User: The target is an AsnC/Lrp ligand binding domain-containing transcription regulator from Halogranum.

Target sequence: MVHAYVMVAAESGESPAVLSTISEFENVTESHIVAGEWDLIVEVDADRIYEVLKLVSSNVGTVEGVEATRTYIALE

Starting nanobody, numbered sequentially: QVQLQESGGGLVQAGGSLRLSCAASGITLSGNNLAWYRQTPGKQRERIAIIYTGGRIKYVDSVKGRFTISRDDAKNTMYLQMNSLIPEDTAVYYCNLRRFGPLETEDFWGRGTQVTVSS

Predicted starting complex, target first:
Amino acid sequence: MVHAYVMVAAESGESPAVLSTISEFENVTESHIVAGEWDLIVEVDADRIYEVLKLVSSNVGTVEGVEATRTYIALE
Amino acid sequence: QVQLQESGGGLVQAGGSLRLSCAASGITLSGNNLAWYRQTPGKQRERIAIIYTGGRIKYVDSVKGRFTISRDDAKNTMYLQMNSLIPEDTAVYYCNLRRFGPLETEDFWGRGTQVTVSS
């Protein structure tokens, strides 16, 4: 019931490995390498907001090659 | 609140060594990315060494084999051992802690310490 988008910046050359790792996480419904200022976009579905926040801080943030993240919670 | 304080900079002759320290308070080193940056006047701050949360370490080519980043979690302090110094290493050195906050990544910086390498 919560939809979120997590933008991920990755170390140069690491986006494919980061994508492979992140795509396996629970609650990740889509993940893509993208063009632009961010390197990946990650779509997340969860029952509660805290599950999204925990996924970002405990799982995505600990992936080797991840440099930065920003989370957008969908309101509509 | 969160503070990072560098020490150990100074004047050294080419070929010499220095060890920089970065003491953290208000935050623990564990669970965060830890890095050293340097900056010369008129240039952008450059990351020269990093320890990722998983423990992997990376260096830029210009310091590989000469510099070593390390951490002591019991003292909540990270270090940069700098050997075989050359005049090009002259810069202000900053420690950095990057925390992956739930909504966005947060950077914490020290005030910097000057390293001057004379020829």
């Amino acid at each position: 019931m919560v939809h979120a988008y997590v933008m991920v910046a990755a170390e140069s050359g690491e986006s494919p490995a980061v994508l492979s790792t992140i795509s396996e996480f629970e609650n990740v419904t889509e993940s893509h390498i993208v063009a632009g200022e961010w390197d990946l976009i990650v779509e997340v579905d969860a029952d509660r907001i805290y599950e999204v926040l925990k996924l970002v801080s405990s799982n995505v943030g600990t992936v080797e090659g991840v440099e930065a993240t920003r989370t957008y919670i969908a309101l509509e | 609140q969160v503070q990072l304080q560098e020490s150990g900079g100074g004047l050294v002759q080419a070929g010499g060594s220095l060890r920089l320290s970065c003491a953290a308070s208000g935050i623990t080193l564990s669970g965060n990315n830890l890095a050293w940056y340097r900056q010369t006047p008129g240039k952008q701050r450059e990351r020269i060494a990093i320890i990722y949360t998983g423990g992997r370490i990376k260096y830029v080519d210009s310091v590989k084999g000469r510099f070593t980043i390390s951490r002591d979690d019991a003292k909540n302090t990270m270090y940069l051992q700098m050997n075989s110094l050359i005049p090009e290493d002259t810069a202000v050195y900053y420690c950095n802690l990057r925390r992956f906050g739930p909504l966005e990544t947060e950077d914490f910086w020290g005030r910097g310490t000057q390293v001057t390498v004379s020829s």

Model: All structures and binding effects described here are predictions, not measurements.

User: What does N33M/R56H/P102M do to the nanobody?

Model: It is expected to enhance affinity and becomes the running best. In CDR3, Pro102 rests against the target's Leu53, while Met102 also reaches Ile49 and Val52, keeping the backbone hydrogen bond to Thr71. A flexible, nonpolar side chain plausibly suits this hydrophobic helix face. In CDR2, His56 trades arginine's salt bridges to the target's Glu11, Glu14 and Glu64 for a hydrogen bond to Glu64. Met33 in CDR1 only grazes the target. No mutation can be credited alone.

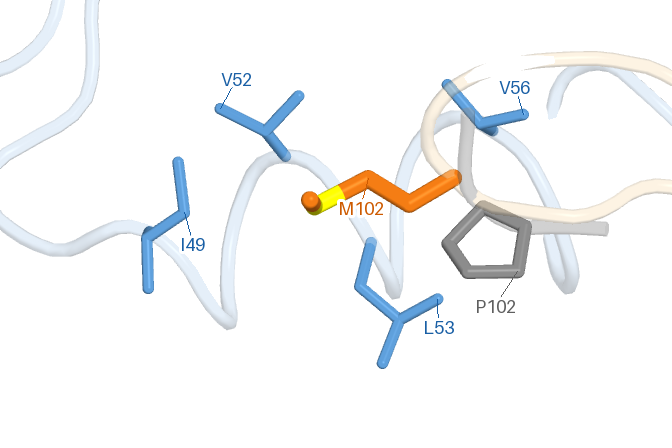
P102M beside Ile49, Val52, Leu53 and Val56, with the old side chain gray, the new one orange and target residues blue. Here and below, any dashes link polar atoms that lie close in one sampled model; the text follows the consensus of the predictions, so the two can differ.

User: How does F100Y/E104H/T105N compare with that?

Model: It comes out far behind in the prediction, with no reliable binding pose. In the running best, Phe100 lies against the target's Gly61 and Val66 through Thr69, Glu104 forms a salt bridge with its Arg70, and Thr105 hydrogen-bonds to its Thr69. Disturbing any of these CDR3 contacts could be responsible.

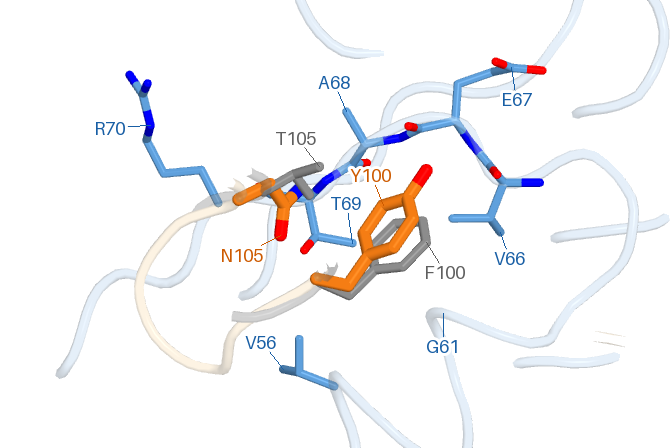
F100Y and T105N, laid onto the earlier pose, near the target's Gly61 and Val66 through Arg70.

User: And E104W/T105Y?

Model: This is expected to reduce affinity sharply, and its placement is uncertain. Tryptophan cannot form a salt bridge with the target's Arg70, and tyrosine may be too bulky where threonine sits against the target's Ala68.

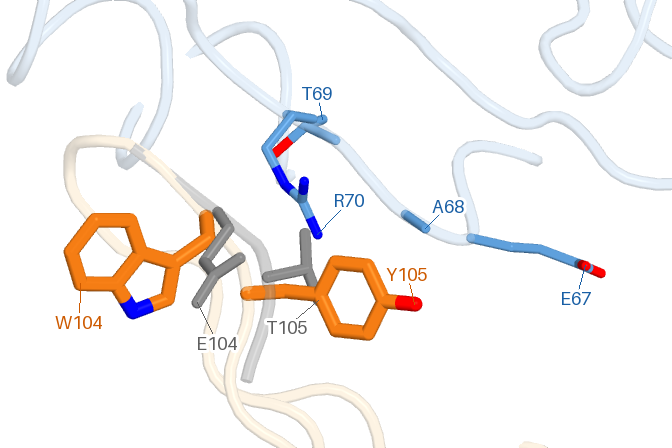
T105Y and E104W beside the target's Glu67 through Arg70.

User: What about H56F/R98L/L103M?

Model: The prediction puts it far behind, without a dependable pose. Phenylalanine and leucine cannot reproduce the polar bonds from His56 to the target's Glu64 and from Arg98 to its Glu67. Leu103 binds the target's Thr71 backbone to backbone, which methionine could also do in principle. The cause remains unresolved.

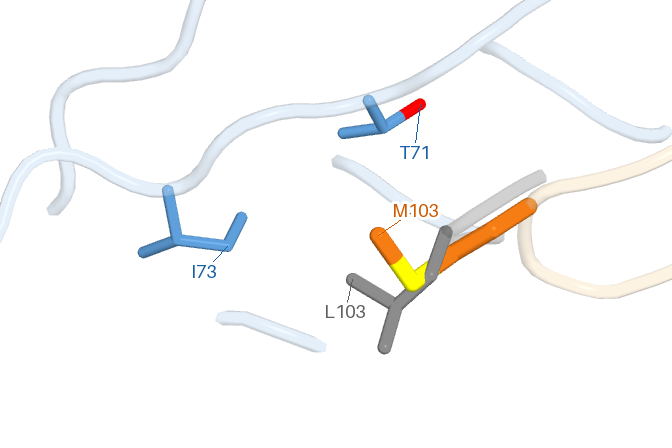
L103M near the target's Thr71 and Ile73.

User: How does H56K/G101D fare?

Model: It comes out behind in the prediction. Lys56 replaces histidine's hydrogen bond to the target's Glu64 with a salt bridge, and Asp101, like glycine, only brushes the target's Val56 and Thr69. These contacts don't explain the loss, though giving up glycine's flexibility or adding negative charge near an acidic target might.

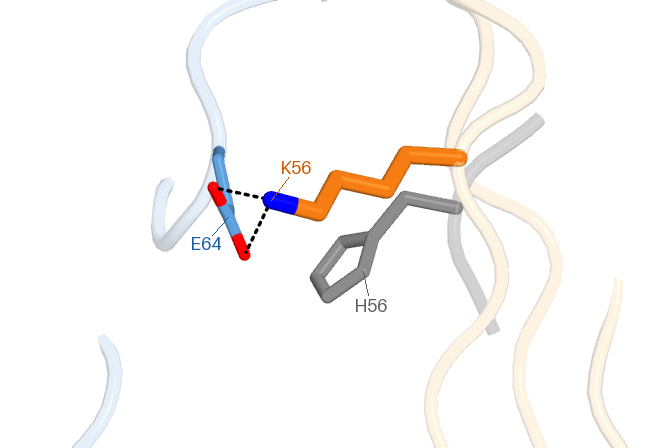
H56K next to the target's Glu64.

User: What happens with F100K alone?

Model: Expected affinity drops steeply, and no convincing pose emerges. The binder's Phe100 covers a patch between the target's helix, at Gly61, and its strand, around Ala68. A charged, flexible lysine is probably a poor substitute for that flat, nonpolar ring.

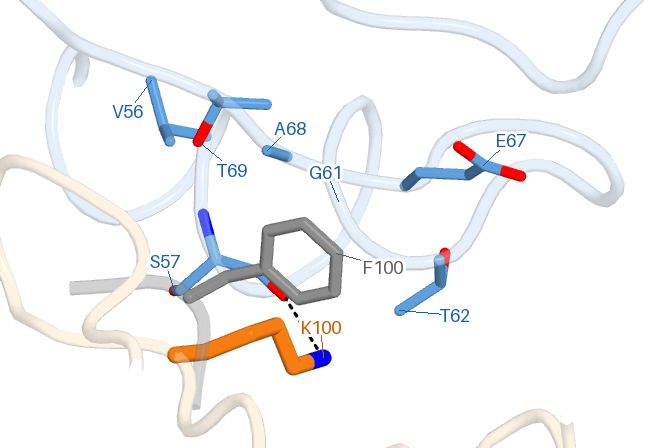
F100K among target residues including Val56, Gly61 and Ala68.

User: And R98K?

Model: This variant comes out ahead in the prediction and is the new running best. Arg98 makes a salt bridge and a hydrogen bond with the target's Glu67, which Lys98 scarcely reaches. Elsewhere, the binder's Tyr52 settles against the target's Glu64, while salt bridges from the binder's Arg47 to Glu67 and Lys58 to Glu11 disappear. With so much polar contact lost, the contacts don't readily explain the gain.

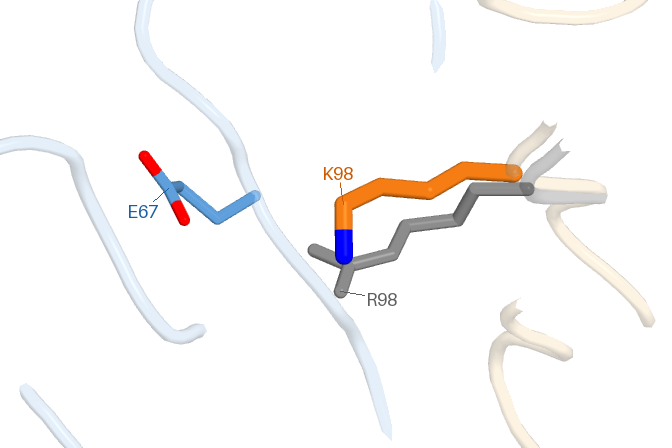
R98K beside the target's Glu67.

User: What does L103A do on that background?

Model: It is expected to reduce affinity. Ala103 keeps the backbone hydrogen bond to the target's Thr71, and the binder's Glu104 gains close contact with Arg70. The contacts give no clear reason, although leucine may help shape the loop.

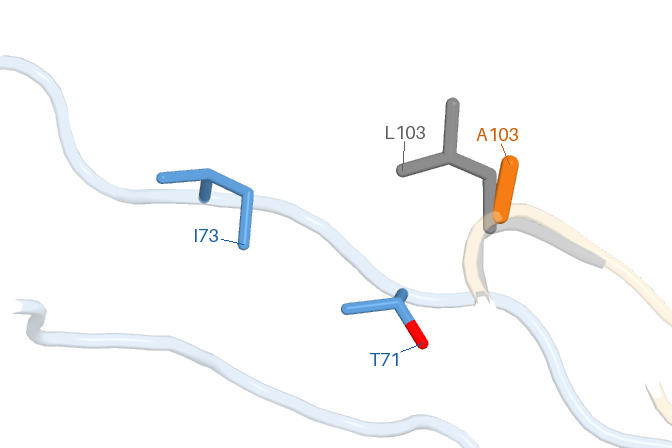
L103A near the target's Thr71 and Ile73.

User: How about K58E/E104Y?

Model: It falls far behind in the prediction. The binder's Lys58 lightly touches the target's Glu64, whereas Glu58 makes no lasting contact and may be repelled by that acidic region. Tyr104 lies against the target's Arg70 and Tyr72 but gives up the salt bridge. Either mutation could account for the drop.

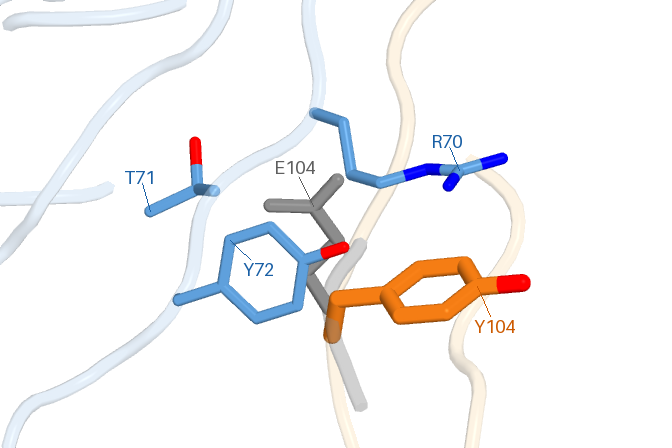
E104Y by the target's Arg70, Thr71 and Tyr72, with the old binder laid onto the new pose.

User: And G54L/K58R?

Model: This pair is expected to enhance affinity greatly and takes over as the running best. In CDR2, Leu54 leans on the target's Thr62, where glycine had no lasting contact. Arg58 turns lysine's glancing contact into salt bridges with the target's Glu11, Glu14 and Glu64. Arginine's broad, positively charged tip suits clustered carboxylates, but the two contributions cannot be separated.

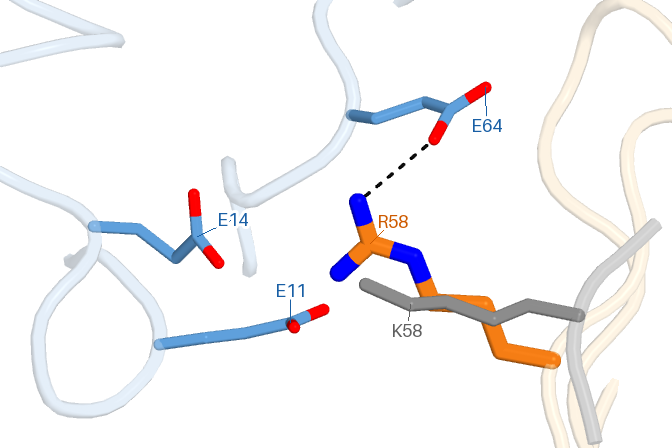
K58R facing the target's Glu11, Glu14 and Glu64.

User: What is the effect of L103N?

Model: The prediction places it behind the running best. Asn103 retains the backbone bond to the target's Thr71, and the binder's Met102 additionally meets Ile73. As with alanine, the contacts leave the loss unexplained, but leucine's side chain seems to matter.

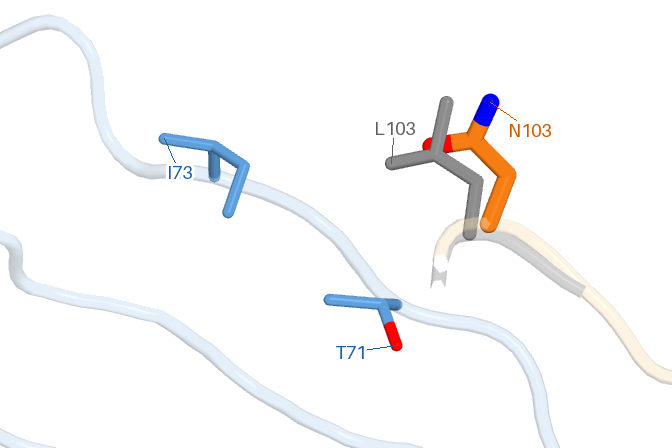
L103N near the target's Thr71 and Ile73.

User: What about Y52G/L103P/E104R?

Model: Affinity is expected to fall. Gly52 loses tyrosine's hydrogen bond to the target's Glu11 and its contact with Glu64, while Arg104 puts a positive charge beside the target's positive Arg70. Pro103 keeps its backbone bond to Thr71, but the binder's Met102 loses its own, and Arg58 lets go of Glu14. A restored salt bridge from the binder's Arg47 to Glu67 apparently doesn't compensate.

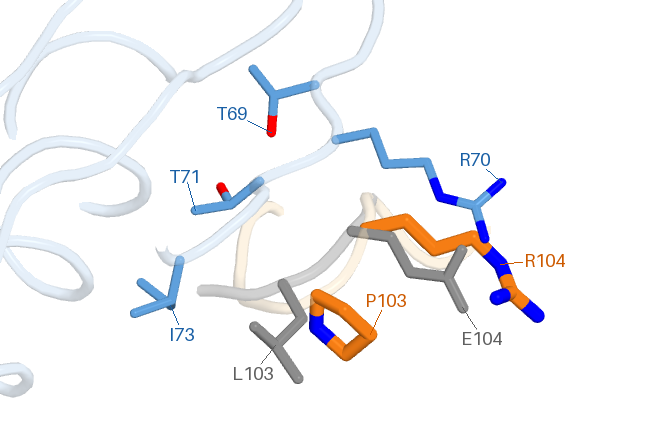
L103P and E104R along the target's Thr69, Arg70, Thr71 and Ile73.

User: And T105K by itself?

Model: It is expected to reduce affinity severely, leaving no trustworthy pose. The binder's Thr105 nestles against the target's Ala68 and hydrogen-bonds to Thr69 through both backbone and side chain. Threonine is short, favors strand conformations and carries a hydroxyl, a combination lysine lacks and this site probably needs.

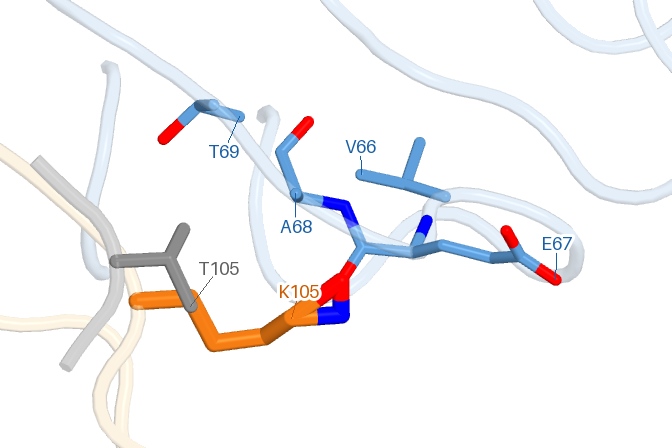
T105K beside the target's Val66 through Thr69.

User: How does M102W do?

Model: It comes out well behind in the prediction, by a large margin. Trp102 keeps the target's Ile49, Leu53 and the bond to Thr71, but swaps Val52 for Ile73. The binder's Phe100 also gains a backbone hydrogen bond to Ser57. The contacts change little for so large a loss, though the rigid ring may fit the helix less well than methionine.

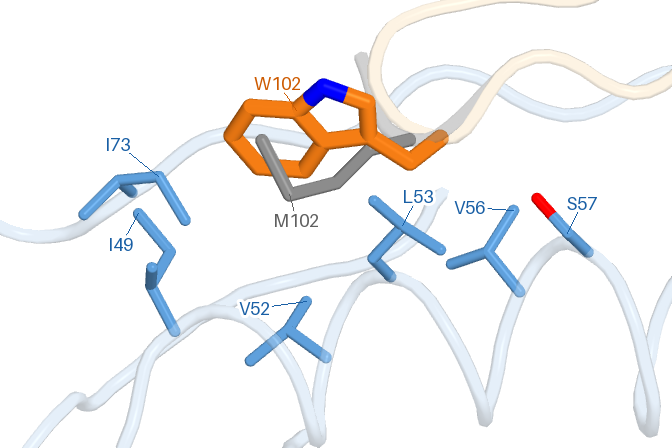
M102W among target residues including Ile49, Val52, Leu53 and Ile73.

User: What about M33Y/Y52D/F100W?

Model: Predicted affinity falls sharply, and the pose is unreliable. Asp52 would bring negative charge to where tyrosine meets the target's Glu11 and Glu64. The larger rings may also fit poorly where Met33 now rests on the target's Glu67 and where Phe100 sits. None can be singled out.

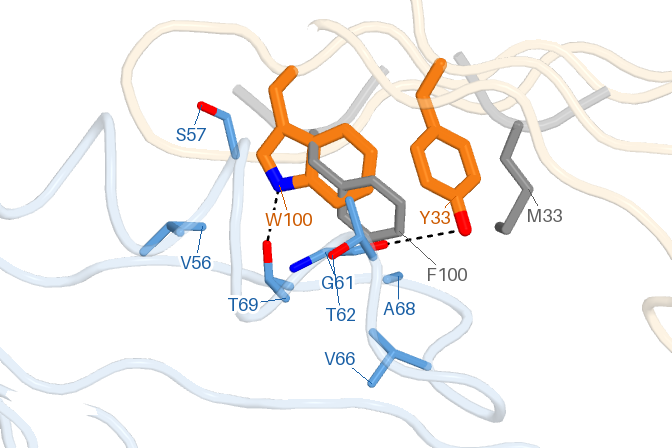
F100W and M33Y near target residues including Gly61, Val66 and Ala68.

User: And M33Y/L54T/L103H?

Model: This variant trails far behind in the prediction. Tyr33 exchanges methionine's contact with the target's Glu67 for hydrogen bonds to the backbone of Val63 and Val66, and the binder's Lys98 now engages Glu67. His103 keeps the bond to the target's Thr71, but Thr54 hardly reaches Thr62. Losing the two leucines may outweigh the new bonds.

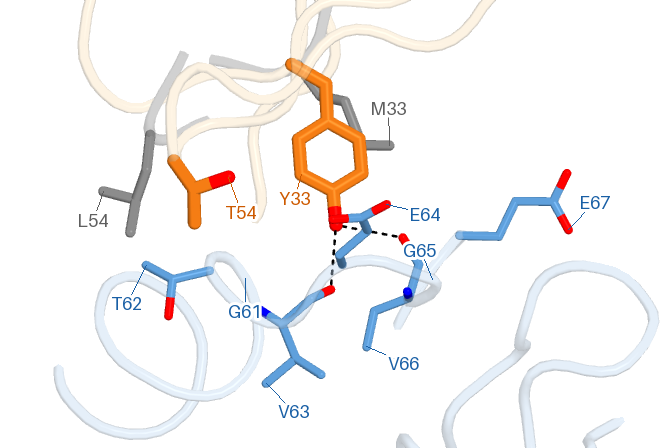
M33Y and L54T beside the target's Gly61 through Glu67.

User: How does M33F/F100A/T105N turn out?

Model: A large reduction in affinity is expected, with no settled pose. Alanine removes the ring of the binder's Phe100, asparagine probably cannot copy Thr105's fit at the target's Thr69, and Phe33 changes the side chain facing its Glu67. Their individual shares are unknown.

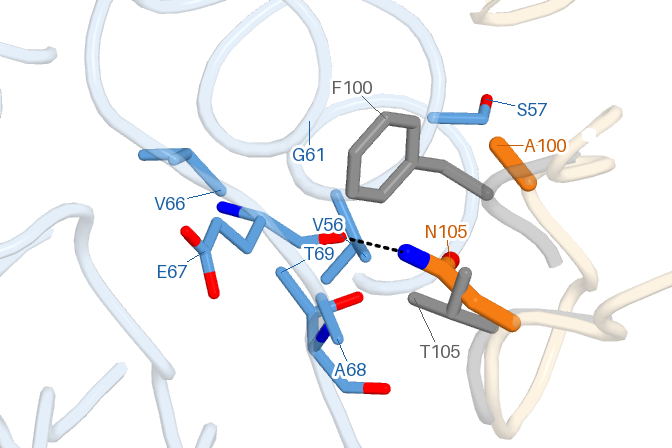
F100A and T105N near the target's Gly61 and Val66 through Thr69.

User: What does K98N/L103D/T105R do?

Model: It lands far behind in the prediction and cannot be placed with confidence. The binder's Lys98 has only marginal contact with the target's Glu67 to lose. Replacing Leu103 and Thr105, which pair with the target's strand and are each sensitive alone, seems the likelier cause.

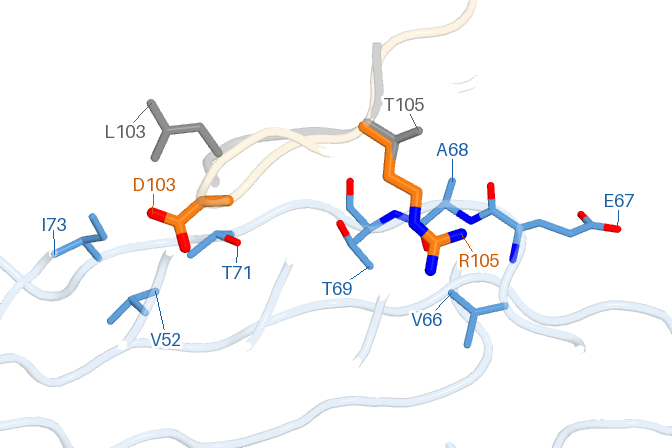
T105R and L103D, laid onto the earlier pose, near the target's Ala68, Thr69 and Thr71.

User: And M102W/L103H?

Model: This is expected to reduce affinity greatly. Trp102 contacts the target's Leu53, Thr71 and Ile73 but leaves Ile49 and Val52, and the binder's Met33 comes away from Glu67. Both backbone bonds to Thr71 survive. The result resembles that of M102W alone, so histidine's effect is unclear.

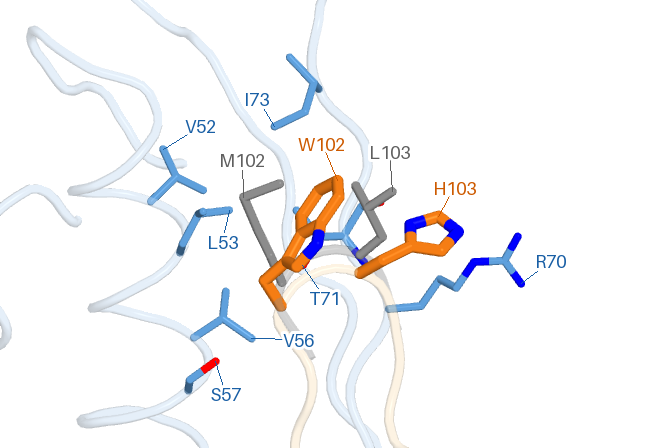
M102W and L103H near target residues including Val52, Leu53, Thr71 and Ile73.

User: Which design is best overall?

Model: The variant carrying N33M/G54L/R56H/K58R/R98K/P102M comes out far ahead of the start in the prediction, with a confidently modelled interface.

Its sequence: QVQLQESGGGLVQAGGSLRLSCAASGITLSGNMLAWYRQTPGKQRERIAIIYTLGHIRYVDSVKGRFTISRDDAKNTMYLQMNSLIPEDTAVYYCNLKRFGMLETEDFWGRGTQVTVSS

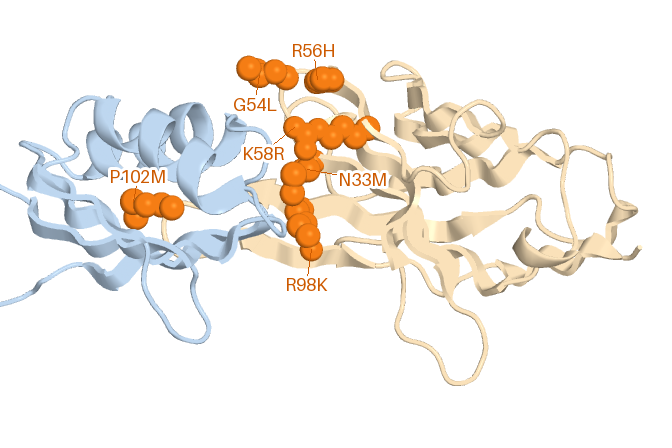
The whole final complex, with the target pale blue, the binder pale orange and side chains that differ from the start as orange spheres.

User: What does this target want from a binder?

Model: The predictions favor a CDR3 that pairs with the target's strand at Thr69 and Thr71. The binder's Phe100 supplies a nonpolar ring and Thr105 a small hydroxyl-bearing side chain, and every variant replacing either loses a reliable pose. Flexible Met102 suits the target's Ile49, Val52 and Leu53. Leucine is preferred at binder position 103 and lysine over arginine at 98, for reasons the contacts don't reveal. Glu104 complements the target's Arg70, although it is never changed alone.

In CDR2, the predictions favor Arg58 facing the target's Glu11, Glu14 and Glu64, supported by polar rings at Tyr52 and His56, with Leu54 against the target's Thr62. That evidence comes from combined mutations, as does the case for Met33.

They disfavor lysine at binder positions 100 and 105, tryptophan at 102 and, less certainly, like charges facing the target's glutamate cluster or Arg70. Extra hydrogen bonds or salt bridges alone do not ensure higher predicted affinity.